The target is the plasmid maintenance system antidote protein.

Target sequence: MTKLLEEIHPGEILLEDFMKPMGITARQLAADIDVSPSRISDIVNGSRPVTADTALRLGIFFGMEPRFWLNLQSEYDMRIATRNLTDKIAPRIRVFQRVAA

Starting nanobody, numbered sequentially rather than by an antibody scheme: EVQLVESGGGVVQPGRSLRLSCAASGFFIRYFEMHWVRQAPGKGLEWIGYINYLGDTNYNPSLKSLVTISRDDSTNTLYLQMNSLRAEDTAIYYCAKANFYLDDGRSVYYLAYWGKGTLVTVSS

In silico complex, binder last:
């Protein structure tokens, strides 16, 4: 599986590792954490990021540290940015150099 | 349904080592803070330590040199390695899942789900 390293959106982890094992549908989760069903479905399908608001609601509901979700989102965002942008933007960025006063 | 089943207990001689297992179902342990706790005959609960979702461990200072907590994410199993066992280590050993809870604006963690325990008897 190391050959197929993928950027895993937090929504995939939410669906596969929490909702499915616990038997919780997107509609039920949305109702339980007081958000619209579209917020959950968009997160699960990868089209919407997990925000701090959503992370807190999920943390309370699942009984887990809310920062877990923000860390997943941040890691995902950095992997996507690194893959898509590094070769294109890094050569154009100056490295900070301290100049003697 | 969250379930935790401890195993690996039994009678052991002093000075020996023992590894306890805790098989979890209904959730993936890799995402949660998991604890070991023991209760010696006639005594209260004694916290042993935890492993959190980052893999960081923390132990009761009085037991730190004698125990190691680990987990196997592929089998969803928590482990407690105990070394140099003594008679005072005779106890029922429980694994437990911690839950996050917000109480009056403060973060609180409590041991929400417990196994039935496994008995370890250290006797010559």
């Amino acid at each position: 599986m190391t050959k197929l390293l993928e950027e895993i959106h937090p929504g995939e982890i939410l669906l596969e590792d929490f909702m499915k094992p616990m038997g919780i549908t997107a509609r039920q989760l949305a109702a339980d954490i007081d958000v619209s069903p579209s917020r959950i479905s968009d997160i699960v399908n990868g089209s919407r990021p997990v925000t701090a608001d959503t992370a807190l609601r999920l943390g309370i509901f699942f009984g887990m540290e809310p920062r877990f979700w923000l860390n997943l989102q941040s890691e995902y965002d950095m992997r996507i940015a690194t893959r898509n942008l590094t070769d294109k933007i890094a050569p154009r960025i100056r490295v900070f150099q301290r100049v003697a006063a | 349904e969250v379930q935790l089943v401890e195993s690996g207990g039994g009678v052991v001689q002093p000075g020996r080592s023992l590894r306890l297992s805790c098989a979890a179902s209904g959730f993936f342990i890799r995402y949660f803070e998991m604890h070991w706790v023991r209760q010696a005959p006639g005594k209260g609960l004694e916290w042993i330590g935890y492993i959190n979702y980052l893999g960081d461990t923390n132990y009761n200072p009085s037991l730190k040199s004698l125990v190691t907590i680990s987990r196997d994410d592929s089998t969803n199993t928590l482990y407690l390695q105990m070394n140099s066992l003594r008679a005072e280590d005779t106890a029922i050993y429980y694994c437990a899942k911690a839950n996050f809870y917000l109480d009056d604006g403060r973060s609180v963690y409590y041991l929400a789900y417990w196994g039935k325990g496994t008995l370890v008897t250290v006797s010559s």

Every structure and outcome described here is a model's prediction, not an experimental result.

Introducing F100Y into the binder leaves its predicted affinity about the same. In CDR3, Phe100 lies against target Gly59, Ile60, Gly63, Met64 and Pro66. Tyrosine gives up Gly59 and Ile60 but keeps the rest, including a main-chain hydrogen bond to Gly63, which may be why it is tolerated. The starting design remains the reference, the best so far.

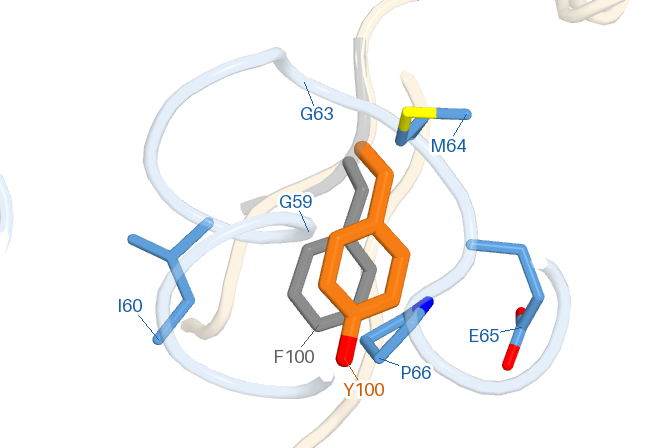
F100Y beside target Gly59, Ile60, Gly63, Met64 and Pro66, with the old side chain gray, the new one orange and target residues blue. Here and below, any dashes link polar atoms that lie close in one sampled model; only those that persist from model to model count as bonds in the text.

For F27L with Y109T, the prediction is improved binding. Position 27 in CDR1 grazes target Met22 with either side chain, while CDR3 position 109 loses a glancing contact with target Glu65. Elsewhere, binder Lys97 gains hydrogen bonds to the backbone of target Phe62 and Gly63. These may outweigh Phe100 leaving target Ile60 and Gly63, and binder Glu33 approaching the like-charged Glu65. Neither replacement can be credited alone, and both enter the reference.

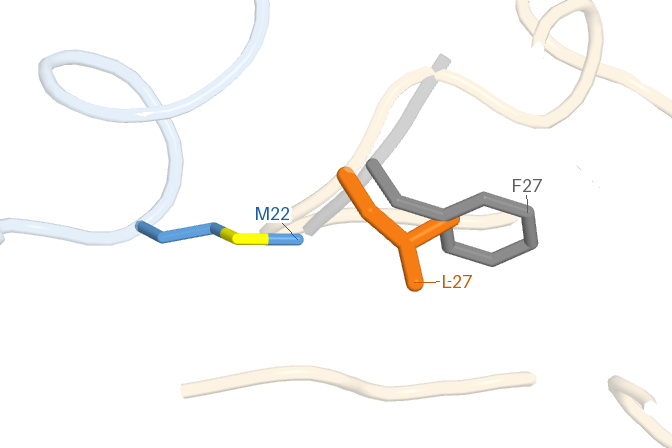
F27L beside target Met22.

D104G is likely neutral for binding relative to the reference. Neither aspartate nor glycine at this CDR3 position makes a lasting contact with the target. Binder Glu33 no longer sits near target Glu65, but that brings no evident gain, and the reference stands.

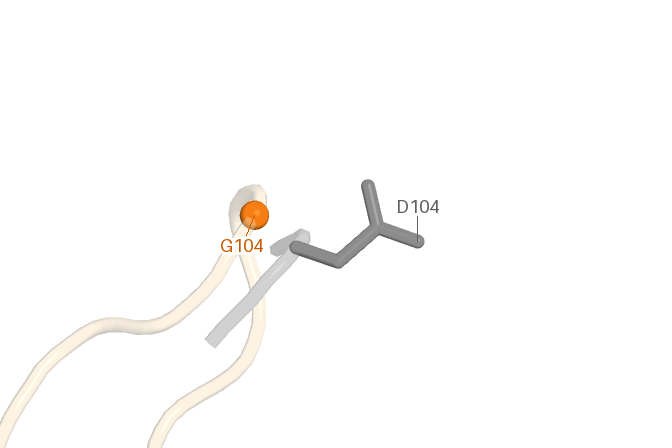
D104G, with no target residue near enough to draw.

Carrying F28N and Y101F, the nanobody is probably a far weaker binder than the reference. Phe28 in CDR1 rests on target Asp17 and Pro21, whereas Tyr101 in CDR3 has no steady partner. The variant cannot be placed reliably on the target. Losing the Phe28 ring is the natural suspect, though this pair cannot separate the two effects. Both are dropped.

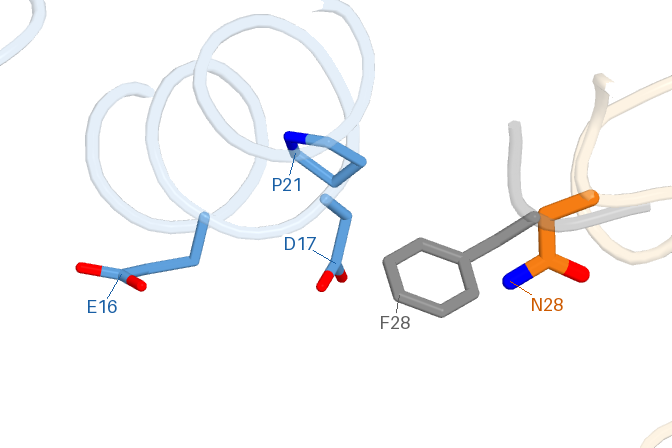
F28N near target Glu16, Asp17 and Pro21.

Consider F28R. Predicted affinity falls below that of the reference. Arginine still lies against target Asp17 but loses Pro21, and binder Tyr53 loses its packing on target Glu65. A positive charge near an aspartate looks attractive, yet it apparently cannot substitute for a flat ring on this helical surface. Phe28 stays.

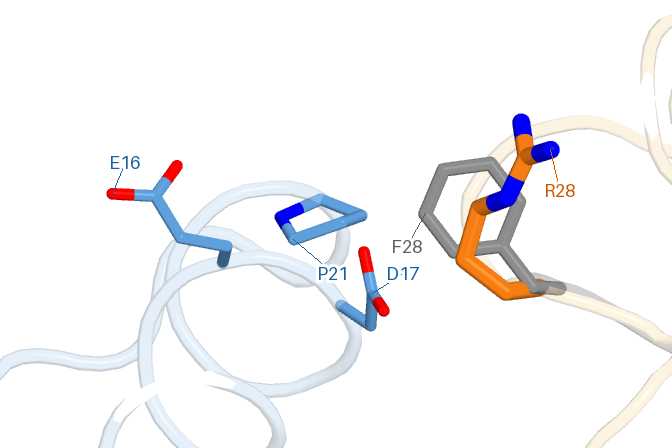
F28R near target Glu16, Asp17 and Pro21.

Introducing N99T sharply lowers predicted affinity. Asn99 in CDR3 sits against target Gly63, and with threonine no convincing binding mode emerges. Packing against glycine means approaching the main chain closely, so a side chain branched at its beta carbon may fit badly. The reference keeps asparagine.

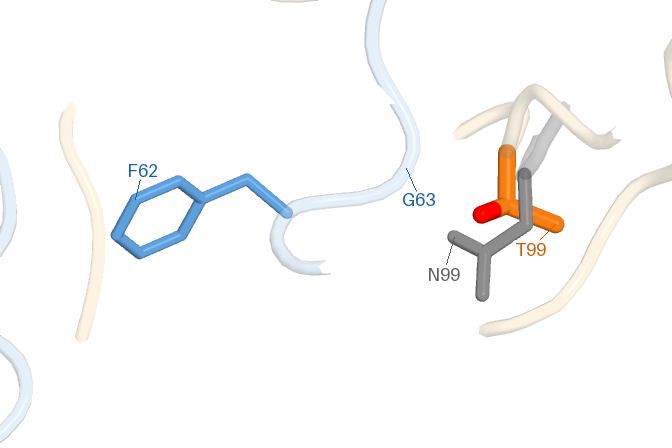
N99T beside target Phe62 and Gly63.

For Y31V, the model calls binding greatly weakened. Tyr31 in CDR1 nestles among target Ile13, Asp17, Phe18 and Phe68 and hydrogen-bonds to Asp17. The variant has no dependable placement and is discarded. Valine is hydrophobic, but presumably too short to span this patch, and its side chain cannot hydrogen-bond.

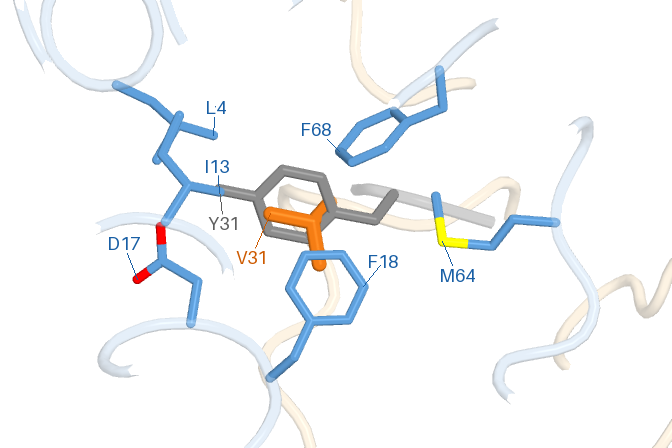
Y31V among target Ile13, Asp17, Phe18 and Phe68.

N99Y together with F100K is likely very detrimental to binding. In the reference model, Asn99 meets target Gly63 and Phe100 meets Met64 and Glu65; the variant's position is too uncertain to assign contacts. Added bulk near the target backbone, a charge in place of a nonpolar ring, or both could be responsible. Neither is kept.

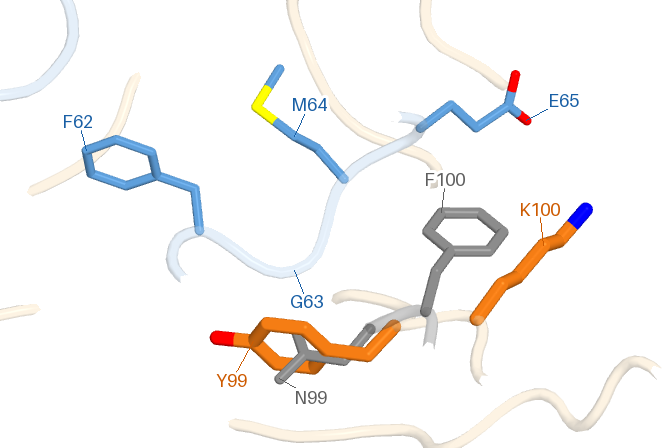
N99Y and F100K laid onto the earlier design's pose, near target Phe62, Gly63, Met64 and Glu65.

With Y31F and N99Q, the nanobody probably binds much more weakly than the reference. Phenylalanine lacks the hydroxyl that Tyr31 offers target Asp17, and glutamine lengthens the side chain facing target Gly63. Both look conservative, yet no trustworthy complex results. The loss cannot be assigned to either alone, and the reference is unchanged.

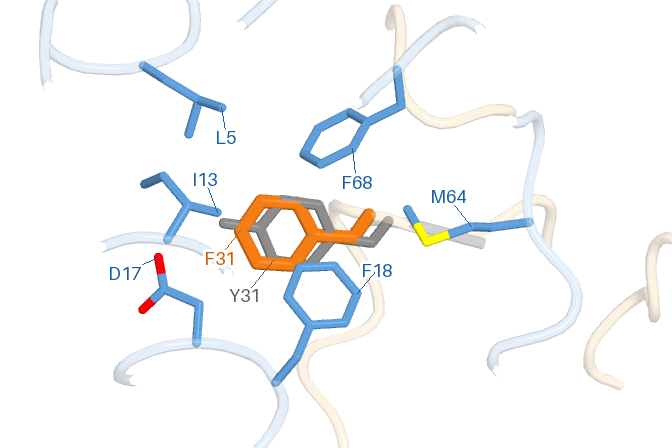
Y31F among target Ile13, Asp17, Phe18 and Phe68.

Consider G26I. Relative to the reference, computed affinity rises. Gly26 in CDR1 only brushes target Pro21 and Met22, whereas isoleucine packs against Met22. A branched hydrocarbon suits the flexible, nonpolar methionine, and probably buries surface that glycine leaves open. This variant becomes the reference.

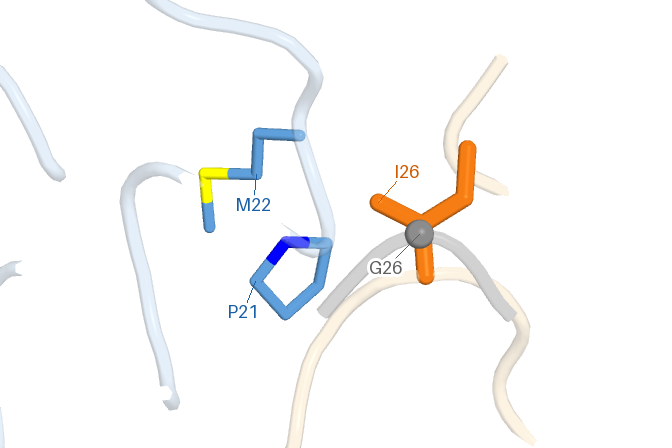
G26I beside target Pro21 and Met22.

Introducing Y53L lowers predicted affinity by a wide margin. Tyr53 in CDR2 lies against target Glu65 and Phe68 and hydrogen-bonds to Asn71. Leucine retains only Phe68, suggesting that this site needs the reach of the ring, its polar tip, or both. Binder Glu33 also moves away from Glu65 without rescuing the variant, so tyrosine stays.

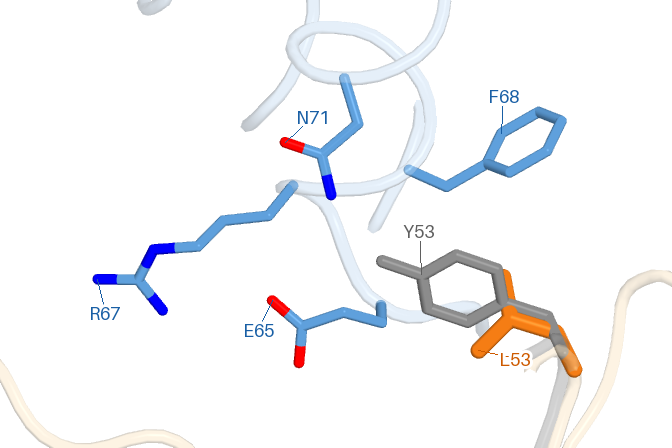
Y53L near target Glu65, Arg67, Phe68 and Asn71.

For F100Y, now on the reference containing Ile26, predicted binding is essentially unchanged. Here Phe100 covers target Leu56, Gly59, Ile60, Met64 and Pro66, while tyrosine touches Gly63 and Met64. The ring's partners shift from model to model, so this surface may accept an aromatic group in several arrangements. The replacement is not adopted.

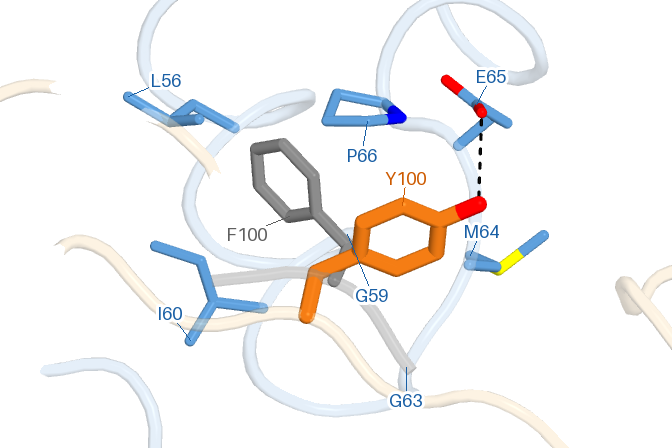
F100Y near target Leu56, Gly59, Ile60, Gly63, Met64 and Pro66.

Y31L is likely to harm binding severely. Where Tyr31 engages target Ile13, Asp17, Phe18 and Phe68, the leucine variant finds no reliable docking position. Leucine is larger than valine and still fails, which argues that aliphatic bulk cannot stand in for an aromatic ring bearing a hydroxyl. Tyr31 is retained.

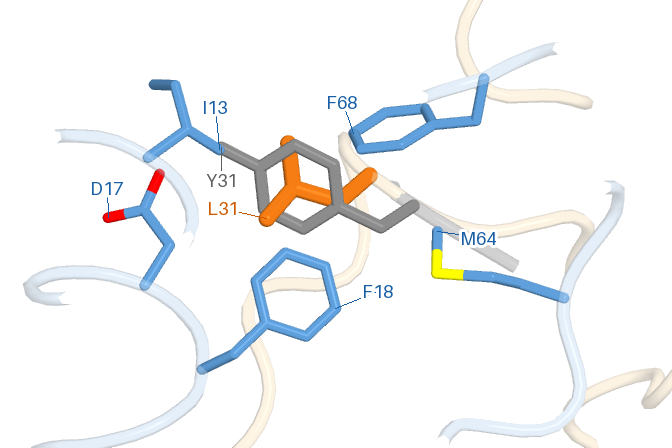
Y31L among target Ile13, Asp17, Phe18, Met64 and Phe68.

Carrying F28N alone, the nanobody is probably a far weaker binder than the reference. The packing of Phe28 against target Asp17 dwindles to a graze, and neighboring binder Leu27 loses target Met22. So this replacement is damaging even without Y101F, perhaps because the ring also helps seat the surrounding loop. It is rejected.

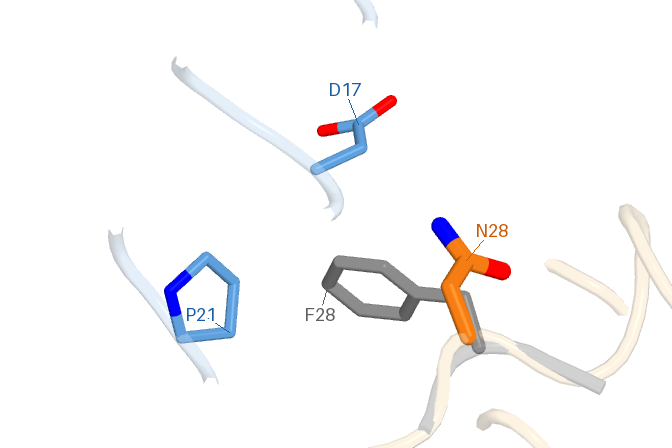
F28N beside target Asp17 and Pro21.

Consider S107K. Modelled affinity is higher than for the reference. Ser107 in CDR3 has no consistent target contact, but lysine reaches target Glu65 and forms a salt bridge. The close approach of binder Glu33 to that same carboxylate disappears, and binder Phe32 gains packing on target Gly63. Better charge complementarity is the likely explanation, and Lys107 joins the reference.

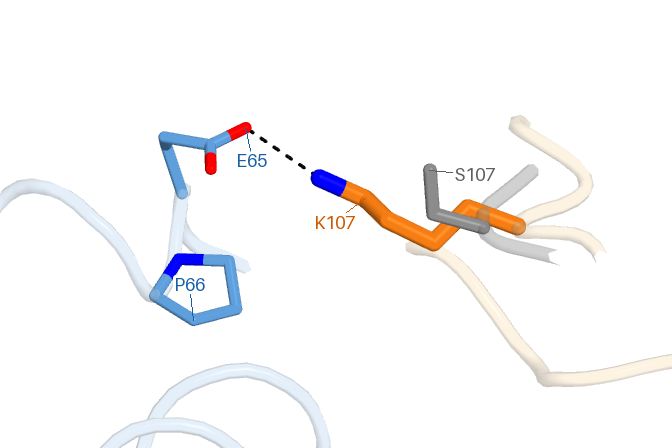
S107K near target Glu65 and Pro66.

Introducing K107V lowers the binder's expected affinity. Valine loses the salt bridge to target Glu65 and only skims Pro66, and binder Glu33 is again close to Glu65. Binder Phe100 also shifts from target Gly59, Ile60 and Pro66 to Gly63 and Met64. This supports a role for the positive charge, and lysine stays.

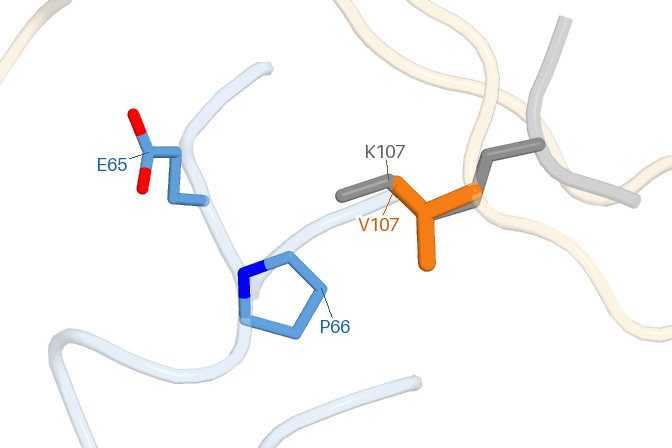
K107V near target Glu65 and Pro66.

For I26G with K107Y, the prediction is weakened binding. Glycine returns to brushing target Pro21 and Met22, while tyrosine trades the salt bridge for packing on target Leu56 and Pro66. Binder Phe28 and Phe100 pick up target Pro21 and Gly63 respectively, but binder Phe32 loses Gly63 and Glu33 again approaches target Glu65. The new packing apparently does not repay the losses, though each replacement's share is unknown. Neither is kept.

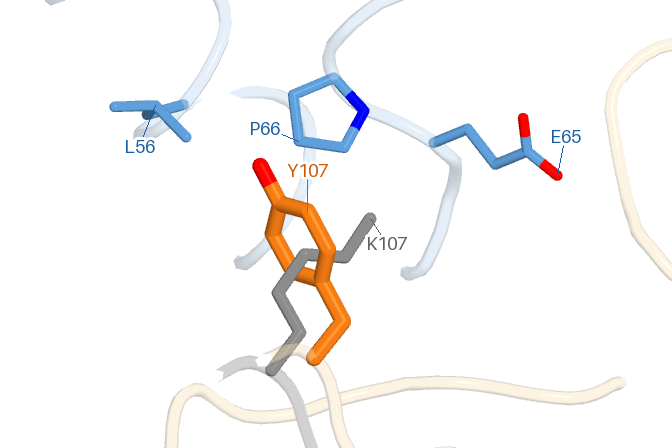
K107Y near target Leu56, Glu65 and Pro66.

The best design overall carries G26I, F27L, S107K and Y109T. It is predicted to bind far better than the starting nanobody, with moderate confidence in the modelled interface.

Final sequence: EVQLVESGGGVVQPGRSLRLSCAASILFIRYFEMHWVRQAPGKGLEWIGYINYLGDTNYNPSLKSLVTISRDDSTNTLYLQMNSLRAEDTAIYYCAKANFYLDDGRKVTYLAYWGKGTLVTVSS

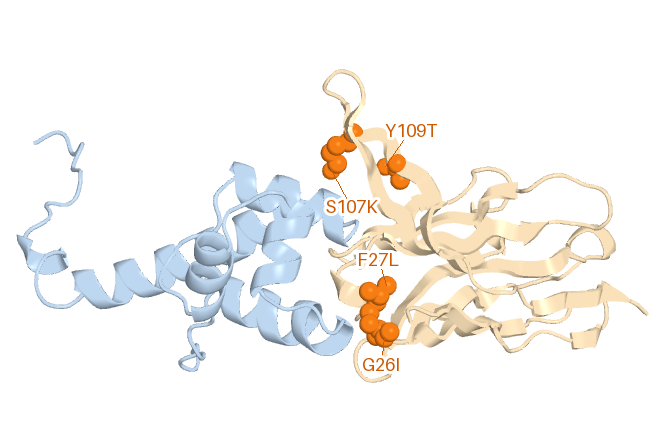
The whole final complex, with the target pale blue, the binder pale orange and side chains that differ from the start as orange spheres.

Against this target, the predictions favor an aromatic core on the binder. Tyr31 covers target Ile13, Phe18 and Phe68 while hydrogen-bonding to Asp17, Phe28 rests on Asp17, and Tyr53 lies against Glu65 and Phe68. Phe32, never varied, contacts target Phe18 and the stretch from Phe62 to Met64. Binder position 100 accepts phenylalanine or tyrosine, while position 99 does best with asparagine against target Gly63.

Around that core, the models favor nonpolar packing on target Met22, supplied by Ile26 and Leu27, although Leu27 was only introduced together with Thr109. They also favor Lys107 opposite target Glu65, and show binder Lys97 hydrogen-bonding to the backbone of target Phe62 and Gly63. The binder replacements to avoid, on these predictions, are aliphatic residues at 31 or 53, asparagine or arginine at 28, threonine at 99, and those that give up the positive charge at 107.